# A nanobody against UPF0102 protein DDZ73_16365, swap by swap

The surface this nanobody covers combines strands rich in leucine and valine with a helix bearing arginine, histidine, tyrosine and leucine. It belongs to our target, the UPF0102 protein DDZ73_16365 from Pseudomonadota. Every structure and outcome here is computed, and none rests on a binding measurement.

Target sequence: MKRRPPGSHHWSEDIAAEFLQRQGLVLLLRNYRSRTGEIDLIMIDGQTLVFIEVKQRRDSQFGRPEEAVSRAKQAKLRRTAASYLQRHDRLQSRPCRFDVVAITGSPHAPDCRWIQNAFH

Starting nanobody: EVQLVESGGGLVQPGGSLTLSCAASGSLSDILFAAWYRQAPGKKRELVAGIDSARDTNYMDSVKGRFTISRDNAKNSVYLQMNSLRAEDTAVYYCAAIPFSSGRILYWGQGTLVTVSS

Predicted structure:
Amino acid sequence: MKRRPPGSHHWSEDIAAEFLQRQGLVLLLRNYRSRTGEIDLIMIDGQTLVFIEVKQRRDSQFGRPEEAVSRAKQAKLRRTAASYLQRHDRLQSRPCRFDVVAITGSPHAPDCRWIQNAFH
Amino acid sequence: EVQLVESGGGLVQPGGSLTLSCAASGSLSDILFAAWYRQAPGKKRELVAGIDSARDTNYMDSVKGRFTISRDNAKNSVYLQMNSLRAEDTAVYYCAAIPFSSGRILYWGQGTLVTVSS
Repeated sequence: MKRRPPGSHHWSEDIAAEFLQRQGLVLLLRNYRSRTGEIDLIMIDGQTLVFIEVKQRRDSQFGRPEEAVSRAKQAKLRRTAASYLQRHDRLQSRPCRFDVVAITGSPHAPDCRWIQNAFH
Repeated sequence: EVQLVESGGGLVQPGGSLTLSCAASGSLSDILFAAWYRQAPGKKRELVAGIDSARDTNYMDSVKGRFTISRDNAKNSVYLQMNSLRAEDTAVYYCAAIPFSSGRILYWGQGTLVTVSS
């Protein structure tokens, strides 16, 4: 189960979803859960199914290492994405990828950094 | 192309219930994803509830346990059952769908107004 600080993760996921929609992605689901884990956003980019992890950083001084997804989290995300695909026969042939969106700043002045194909 | 027509909006007292309906043109079985979004005055449009072709559902946190999305492929319709309505649920509600054939194109209905006030 994913734990959230009061008010902070929710606004960052909304910001990430809005940012990606402006890039042309379509939001399918938020907070998909299965027995194996949770995926923050599932979106579609053309024919590609995109599984998105939203990470909130305290400030922008910390660079790319804070944006990395740990190997354990990657494995959990892969298993959860596979669970989603197993439930959707007509999606199993679509290409898929894993992206990260890192959010810094405040709800009024957010900074979004989008890392496409963050891992396999 | 998919055309979507919403109905069932209206004025309701807090604690009341409404059922929104969305009739889709063509076959709903060819719809990858259907959803209800809402937009309150001065706010951005937000995903309220979604349902995919395998009937997996997701809800925004504030409506969980109160709202239920469903789809009836035989009737080509998507529904949103709204119970225990609150003033904060006041918004224009939009039906949206992505057909399997279009990929990323999200089709929208015209919207139906839900007003919750005493």

Residues are numbered sequentially along each chain, not by an antibody scheme. Each round alters the parent sequence, the best design so far, and is judged against it. Swaps carry forward only when the variant ranks better.

## Round 1: D30L and D52N

What happens when two binder aspartates lose their charge, through D30L in CDR1 and D52N in CDR2?

Prediction: The pair ranks far worse. In the parent sequence, D30 forms a salt bridge with target R90, and D52 hydrogen-bonds to target H88. The variant cannot be placed reliably on the target, so its contacts are unknown and neither swap can be singled out.

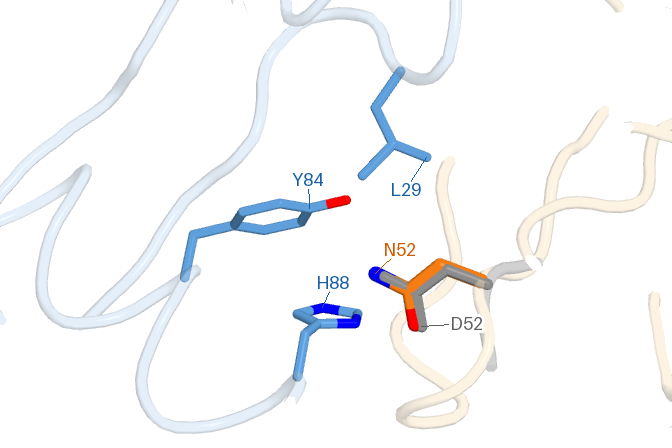
D52N, laid onto the earlier design's pose, has its old side chain in gray and its new one in orange, with target L29, Y84 and H88 in blue. Only one of the repeated predictions is pictured each time, with dashes for its possible hydrogen bonds; a bond that most other predictions lack is treated as absent in the text.

## Round 2: D30W and G50L

How does the binder take added bulk, with D30W in CDR1 and G50L in CDR2?

Prediction: It comes out far behind, with no dependable binding geometry. Tryptophan cannot form the salt bridge to target R90, and leucine may crowd a spot where glycine has no lasting target contact. Their separate effects are unknown.

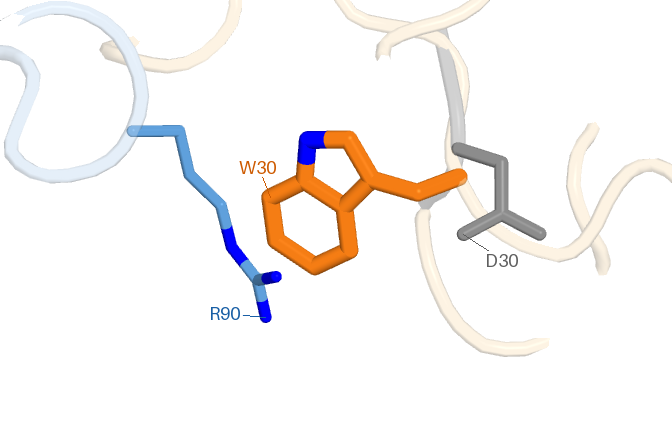
D30W is shown with target R90.

## Round 3: A54D

What does an extra acid in CDR2, A54D, do?

Prediction: This swap is computed to be strongly unfavorable. The alanine rests against target H88, whereas the variant finds no convincing placement. Perhaps this close approach leaves too little room for a carboxylate and its surrounding water.

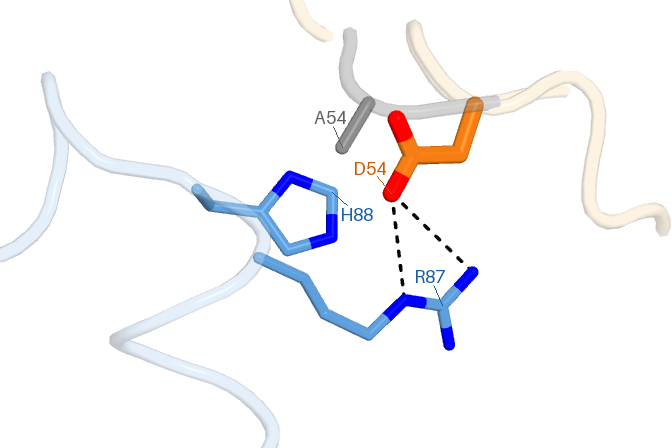
A54D appears with target R87 and H88.

## Round 4: G103L

Suppose a CDR3 glycine acquires a side chain through G103L: what follows?

Prediction: The variant ranks better and becomes the parent sequence. Glycine only grazes target I44, G46, Q47 and R94, while leucine settles against I44, Q47 and R94. Burying more nonpolar surface probably explains the gain, which comes even though binder D61 now lies near the like charge of target D14.

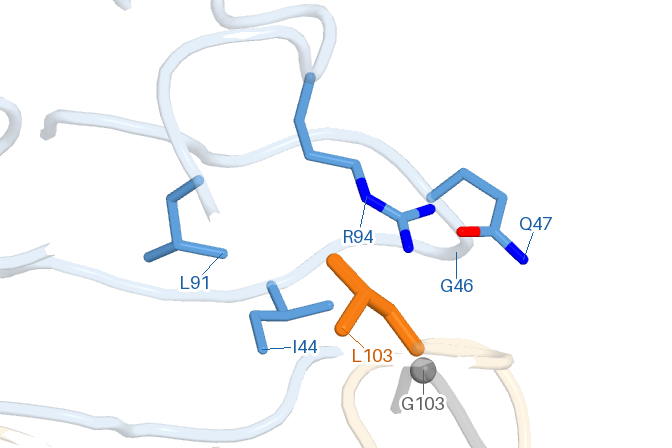
G103L is drawn among target I44, G46, Q47, L91 and R94.

## Round 5: L32Y and N58L

What do you expect from L32Y in CDR1 together with N58L in CDR2?

Prediction: The pair comes out ahead, and both swaps are kept. Binder L32 reaches only target L91; tyrosine also meets target L28 and H88 and hydrogen-bonds to target Y84. At binder position 58, asparagine skims the target strand from L27 to R30, while leucine lies firmly along it, a plausible match for that leucine-rich stretch.

Elsewhere, binder L103 gains a backbone hydrogen bond to target Q47, and binder I98 and R104 lose touch with target V26 and G46, respectively. This round alone cannot divide the credit.

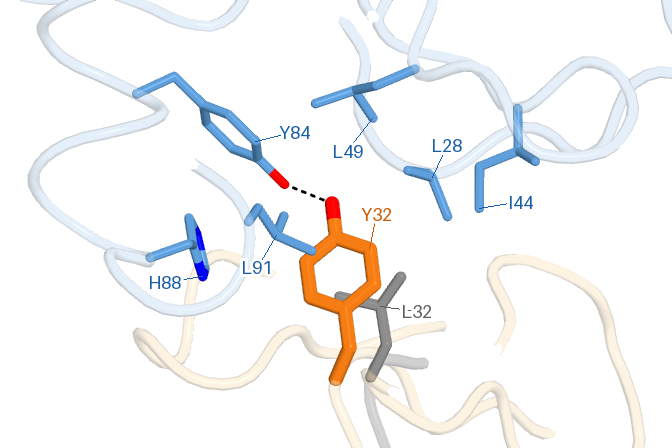
L32Y is shown with target L28, I44, L49, Y84, H88 and L91.

## Round 6: Y59Q and L106D

Where do two polar replacements, Y59Q in CDR2 and L106D in CDR3, leave the design?

Prediction: Together they are computed to be favorable, and both enter the parent sequence. Binder Y59 only brushes target R30, whereas Q59 makes a backbone hydrogen bond to it. Binder position 106 has no consistent target contact before or after.

Binder M60 now meets target L27 and binder L103 meets target L91, while hydrogen bonds from CDR3 to target Q47 disappear. The benefit may come from a small resettling of the interface, driven by either swap.

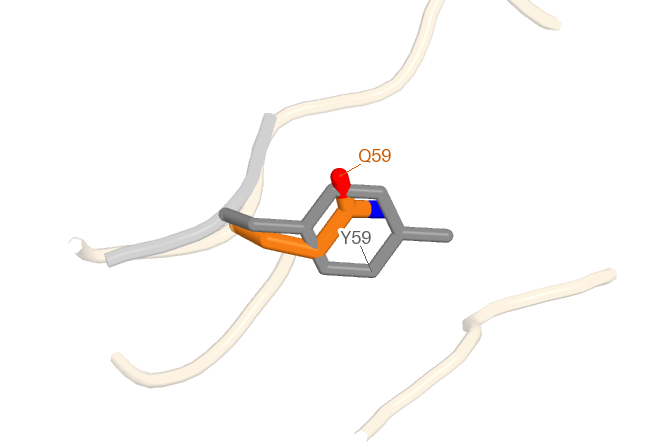
Y59Q is shown with no target residue near enough to draw.

## Round 7: Y32F and D56N

What if the binder gives up a hydroxyl and a charge, through Y32F and D56N?

Prediction: The ranking is about level, so the parent sequence stays. F32 retains the ring contacts but lacks the hydrogen bond to target Y84. N56 still lies against target L29 and the target's own Y32, without the salt bridge to target R87. Packing seems to matter more than these polar links.

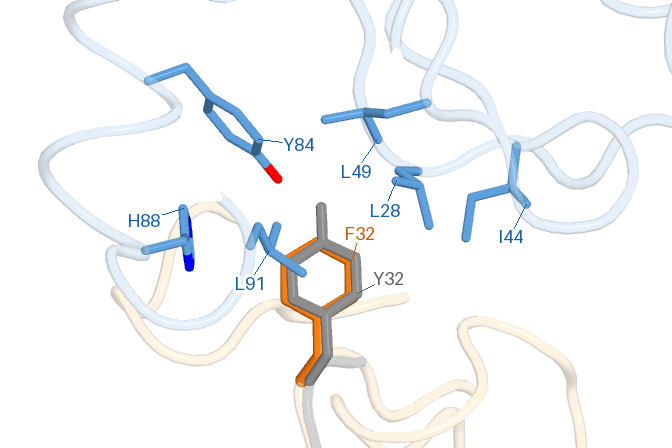
Binder Y32F appears with target L28, Y84, H88 and L91 among its neighbors.

## Round 8: L103Y

How does an aromatic ring fare in CDR3, with L103Y?

Prediction: It ranks worse. Tyrosine keeps leucine's contacts with target Q47, L91 and R94 and adds target I44, T48 and L49, so the contacts alone do not explain the loss. A rigid ring or a partly buried hydroxyl may carry a cost.

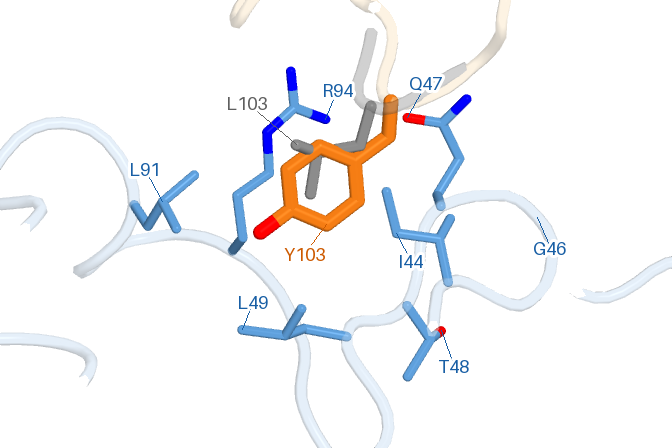
L103Y is drawn with target I44, G46, Q47, T48, L49, L91 and R94.

## Round 9: F33V

What comes of trimming a CDR1 side chain with F33V?

Prediction: The swap is computed to be roughly neutral and is not kept. Valine touches target L28 just as phenylalanine does, which suggests the ring is dispensable. Other binder residues lose contact with target V26, L27 and L91 at no evident cost.

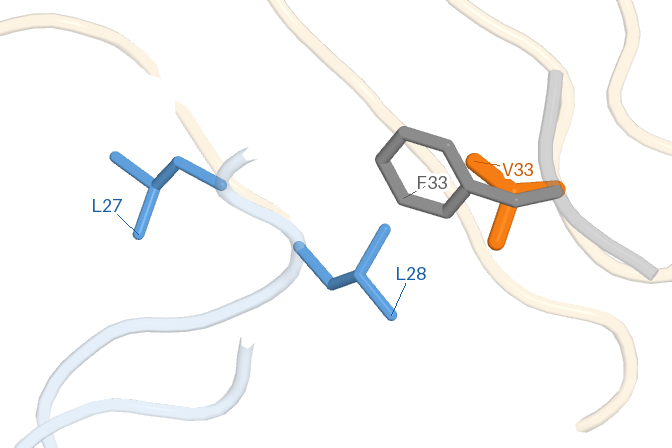
F33V is shown with target L27 and L28.

## Round 10: D52G

And if D52G removes a CDR2 side chain altogether?

Prediction: The variant comes out behind. Aspartate hydrogen-bonds to target Y84 and H88 and sits against the histidine, which glycine hardly reaches. Binder A54 and D56 pick up contacts with that histidine, but D56 loses its salt bridge to target R87, and binder D61 its hydrogen bond to target H9. The aspartate probably helps seat CDR2 against the helix.

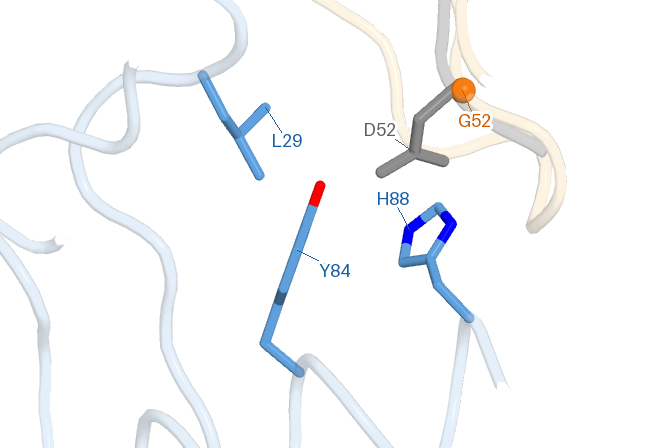
D52G appears with target L29, Y84 and H88.

## Round 11: D56N

What does D56N in CDR2 do by itself?

Prediction: It ranks about the same, and the aspartate stays. Asparagine preserves contact with target L29 and target Y32 while giving up the salt bridge to target R87. Salt bridges near solvent often contribute little, because water serves both charges well, and that may apply here.

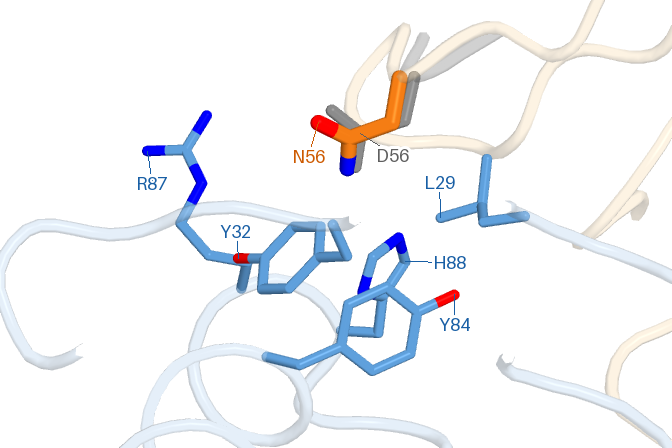
D56N is drawn with the target's L29, Y32, Y84, R87 and H88.

## Round 12: Y32F

And the binder's Y32F, taken alone?

Prediction: The variant comes out about even and is not adopted. Phenylalanine still meets target L28, H88 and L91. It loses contact with target Y84, and the hydrogen bond from binder D52 to that tyrosine also goes. Those links appear optional while the ring stays in place.

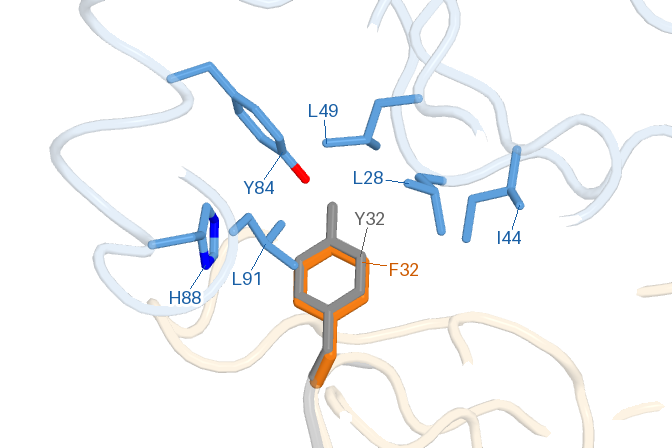
Binder Y32F is shown with target L28, I44, L49, Y84, H88 and L91.

## Round 13: L58E and I98F

How does an acid in CDR2, L58E, combine with a ring in CDR3, I98F?

Prediction: The combination is computed to be highly unfavorable. Glutamate follows the same strand as leucine and even adds a salt bridge to target R30 and a hydrogen bond to its backbone. Binder I98 rests on target I44, which F98 scarcely reaches, and binder M60 and D61 lose their links to target L27 and H9. Burying charge among leucines could be costly, as could a poorly fitting ring; the round does not separate them.

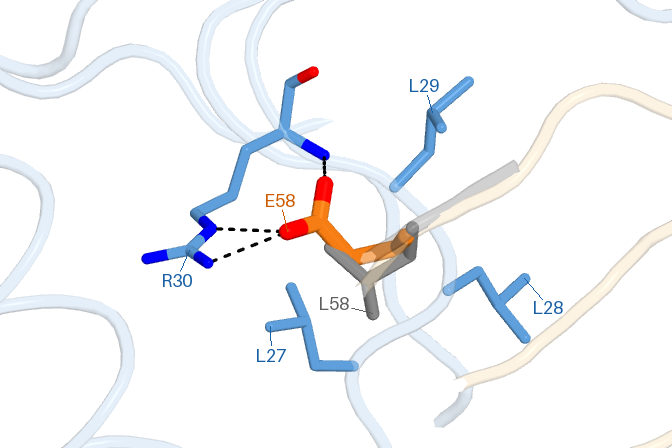
L58E appears with target L27, L28, L29 and R30.

## Round 14: Y32L

What if Y32L returns this CDR1 position to leucine?

Prediction: The design ranks worse. Leucine holds on to target L91 but loses target L28, Y84 and H88, and binder L103 and I105 slip away from target L91 and V26. Since phenylalanine is tolerated, the broad aromatic ring is probably what tyrosine contributes.

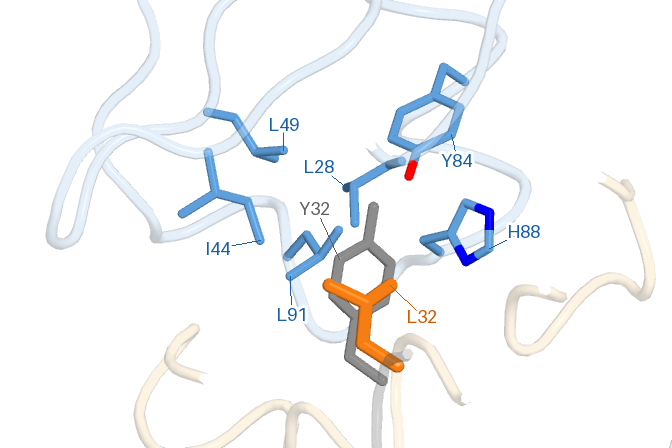
Binder Y32L is drawn with target L28, I44, L49, Y84, H88 and L91.

## Round 15: Y32W and S53H

What happens with larger side chains in CDR1 and CDR2, Y32W and S53H?

Prediction: This variant comes out far behind. Tryptophan keeps tyrosine's contacts, extends to target I44 and L49, and hydrogen-bonds to target H88. Meanwhile, binder S53's hydrogen bond to that histidine gives way to a glancing contact from H53. Crowding around target H88 is a possible cause, but either swap could be responsible.

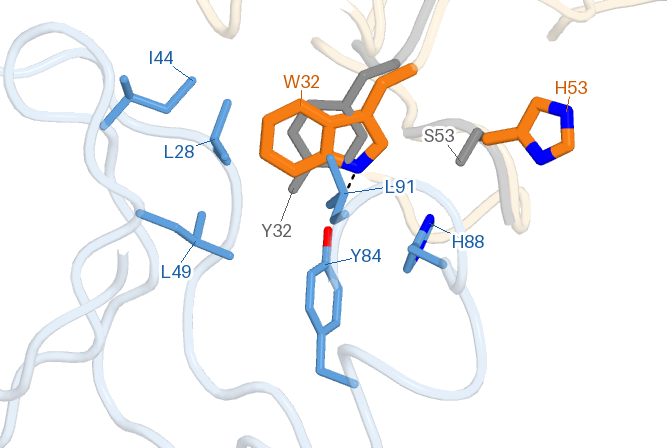
Binder Y32W and S53H are shown with target L28, I44, L49, Y84, H88 and L91.

## Round 16: D30E

Does lengthening a CDR1 acid with D30E make a difference?

Prediction: It ranks essentially level and is not carried forward. The salt bridge to target R90 fades to a faint contact. Losing that bridge therefore seems insufficient to explain rounds 1 and 2, although glutamate does preserve the negative charge.

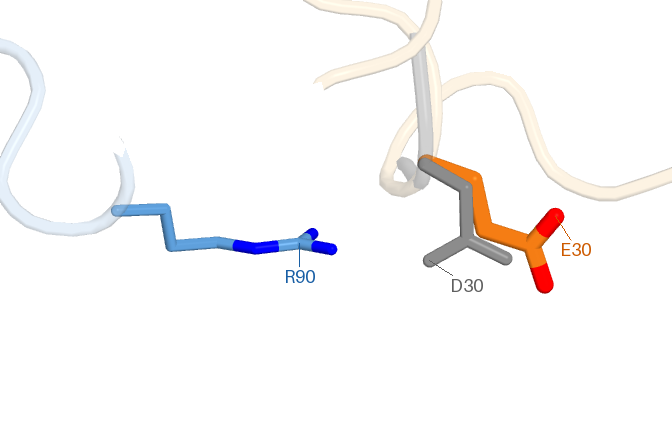
D30E appears with target R90.

## Round 17: S102K

What about a positive charge in CDR3, from S102K?

Prediction: The computed effect is about neutral, leaving the parent sequence unchanged. Serine and lysine both merely skirt target Q47 and R94, so the side chain probably faces mostly solvent.

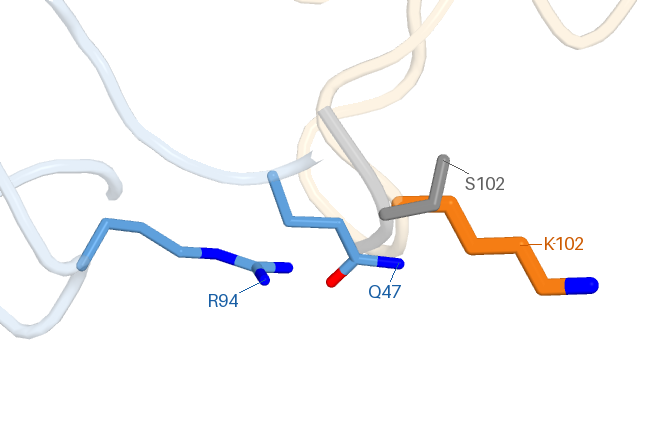
S102K is drawn with target Q47 and R94.

## Round 18: A54T and L103Q

How do polar side chains fare with A54T in CDR2 and L103Q in CDR3?

Prediction: The pair ranks far worse. Threonine keeps alanine's contact with target R87, adds a hydrogen bond to it and touches target H88. Glutamine retains target R94 but loses leucine's contacts with target Q47 and L91, while other links to target Y84 and I44 drop away. Lost nonpolar packing in CDR3, crowding in CDR2, or both may be at work.

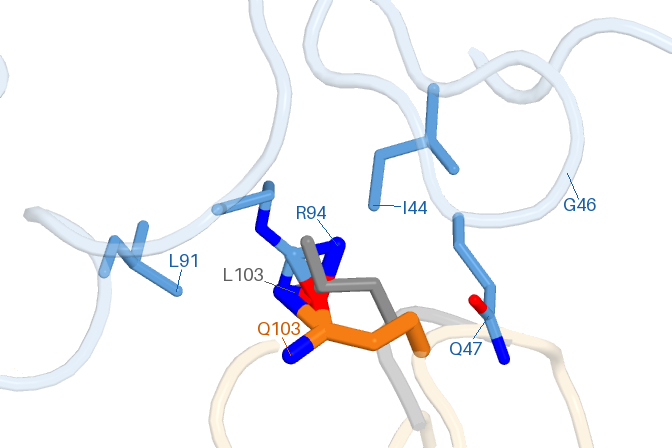
L103Q is shown with target I44, G46, Q47, L91 and R94.

## Round 19: S29R and F100L

What results from S29R in CDR1 alongside F100L in CDR3?

Prediction: These swaps are computed to be unfavorable. R29 keeps serine's backbone hydrogen bond to target R90. L100 still meets target R90 and L91 and adds a backbone hydrogen bond to target R94, while binder D52 loses its bond to target Y84. The contacts offer no clear explanation; extra positive charge near the target's arginines, or the loss of the ring, might matter.

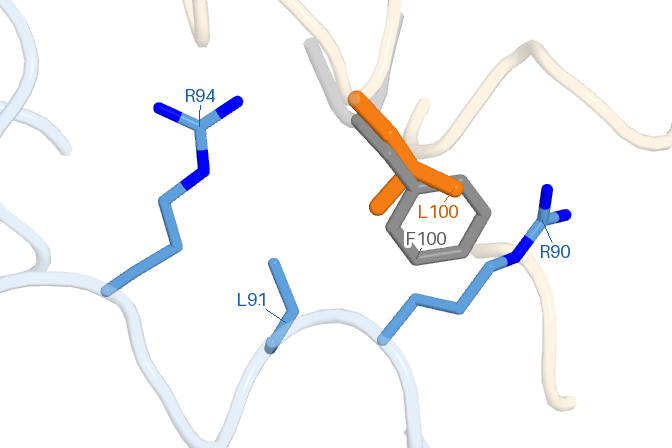
F100L appears with target R90, L91 and R94.

## The resulting design

The best design overall is the one from round 6. It carries L32Y, N58L, Y59Q, G103L and L106D and comes out far ahead of the start in the prediction, with a confidently modelled interface.

Final sequence: EVQLVESGGGLVQPGGSLTLSCAASGSLSDIYFAAWYRQAPGKKRELVAGIDSARDTLQMDSVKGRFTISRDNAKNSVYLQMNSLRAEDTAVYYCAAIPFSSLRIDYWGQGTLVTVSS

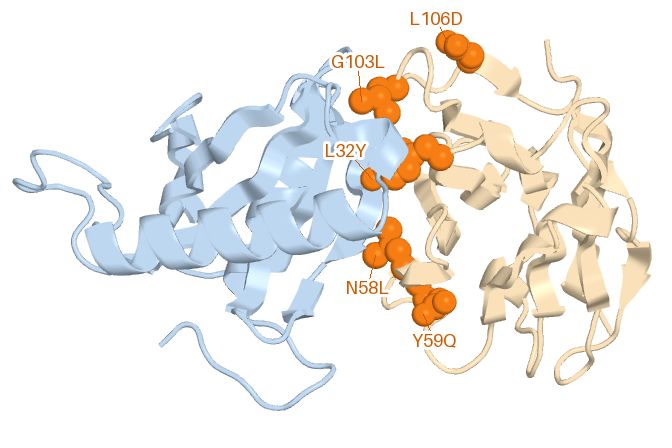
The whole complex shows the target in pale blue and the binder in pale orange, with side chains that differ from the start as orange spheres.

## What does this target want from a binder?

The predictions favor tyrosine or phenylalanine at binder position 32, spanning target L28, H88 and L91. At binder position 103 they prefer leucine to glycine or tyrosine, set against target Q47, L91 and R94. In CDR2 they favor D52, hydrogen-bonded to target H88, and alanine over aspartate at position 54. The preferred design also has binder L58 along the leucine-rich strand, S53 and F100 against the helix, and Q59 beside target R30, though support for these comes only from paired swaps.

The predictions care little about the ring of binder F33, the choice of serine or lysine at binder position 102, or either salt bridge from binder D30 and D56 taken alone. They argue against an acid at binder position 54, glycine at 52 and leucine at 32, and more tentatively against charge at 58, glutamine at 103 and extra bulk around target H88. They favor side chains that suit the space and polarity available, and added contacts alone do not ensure a better ranking.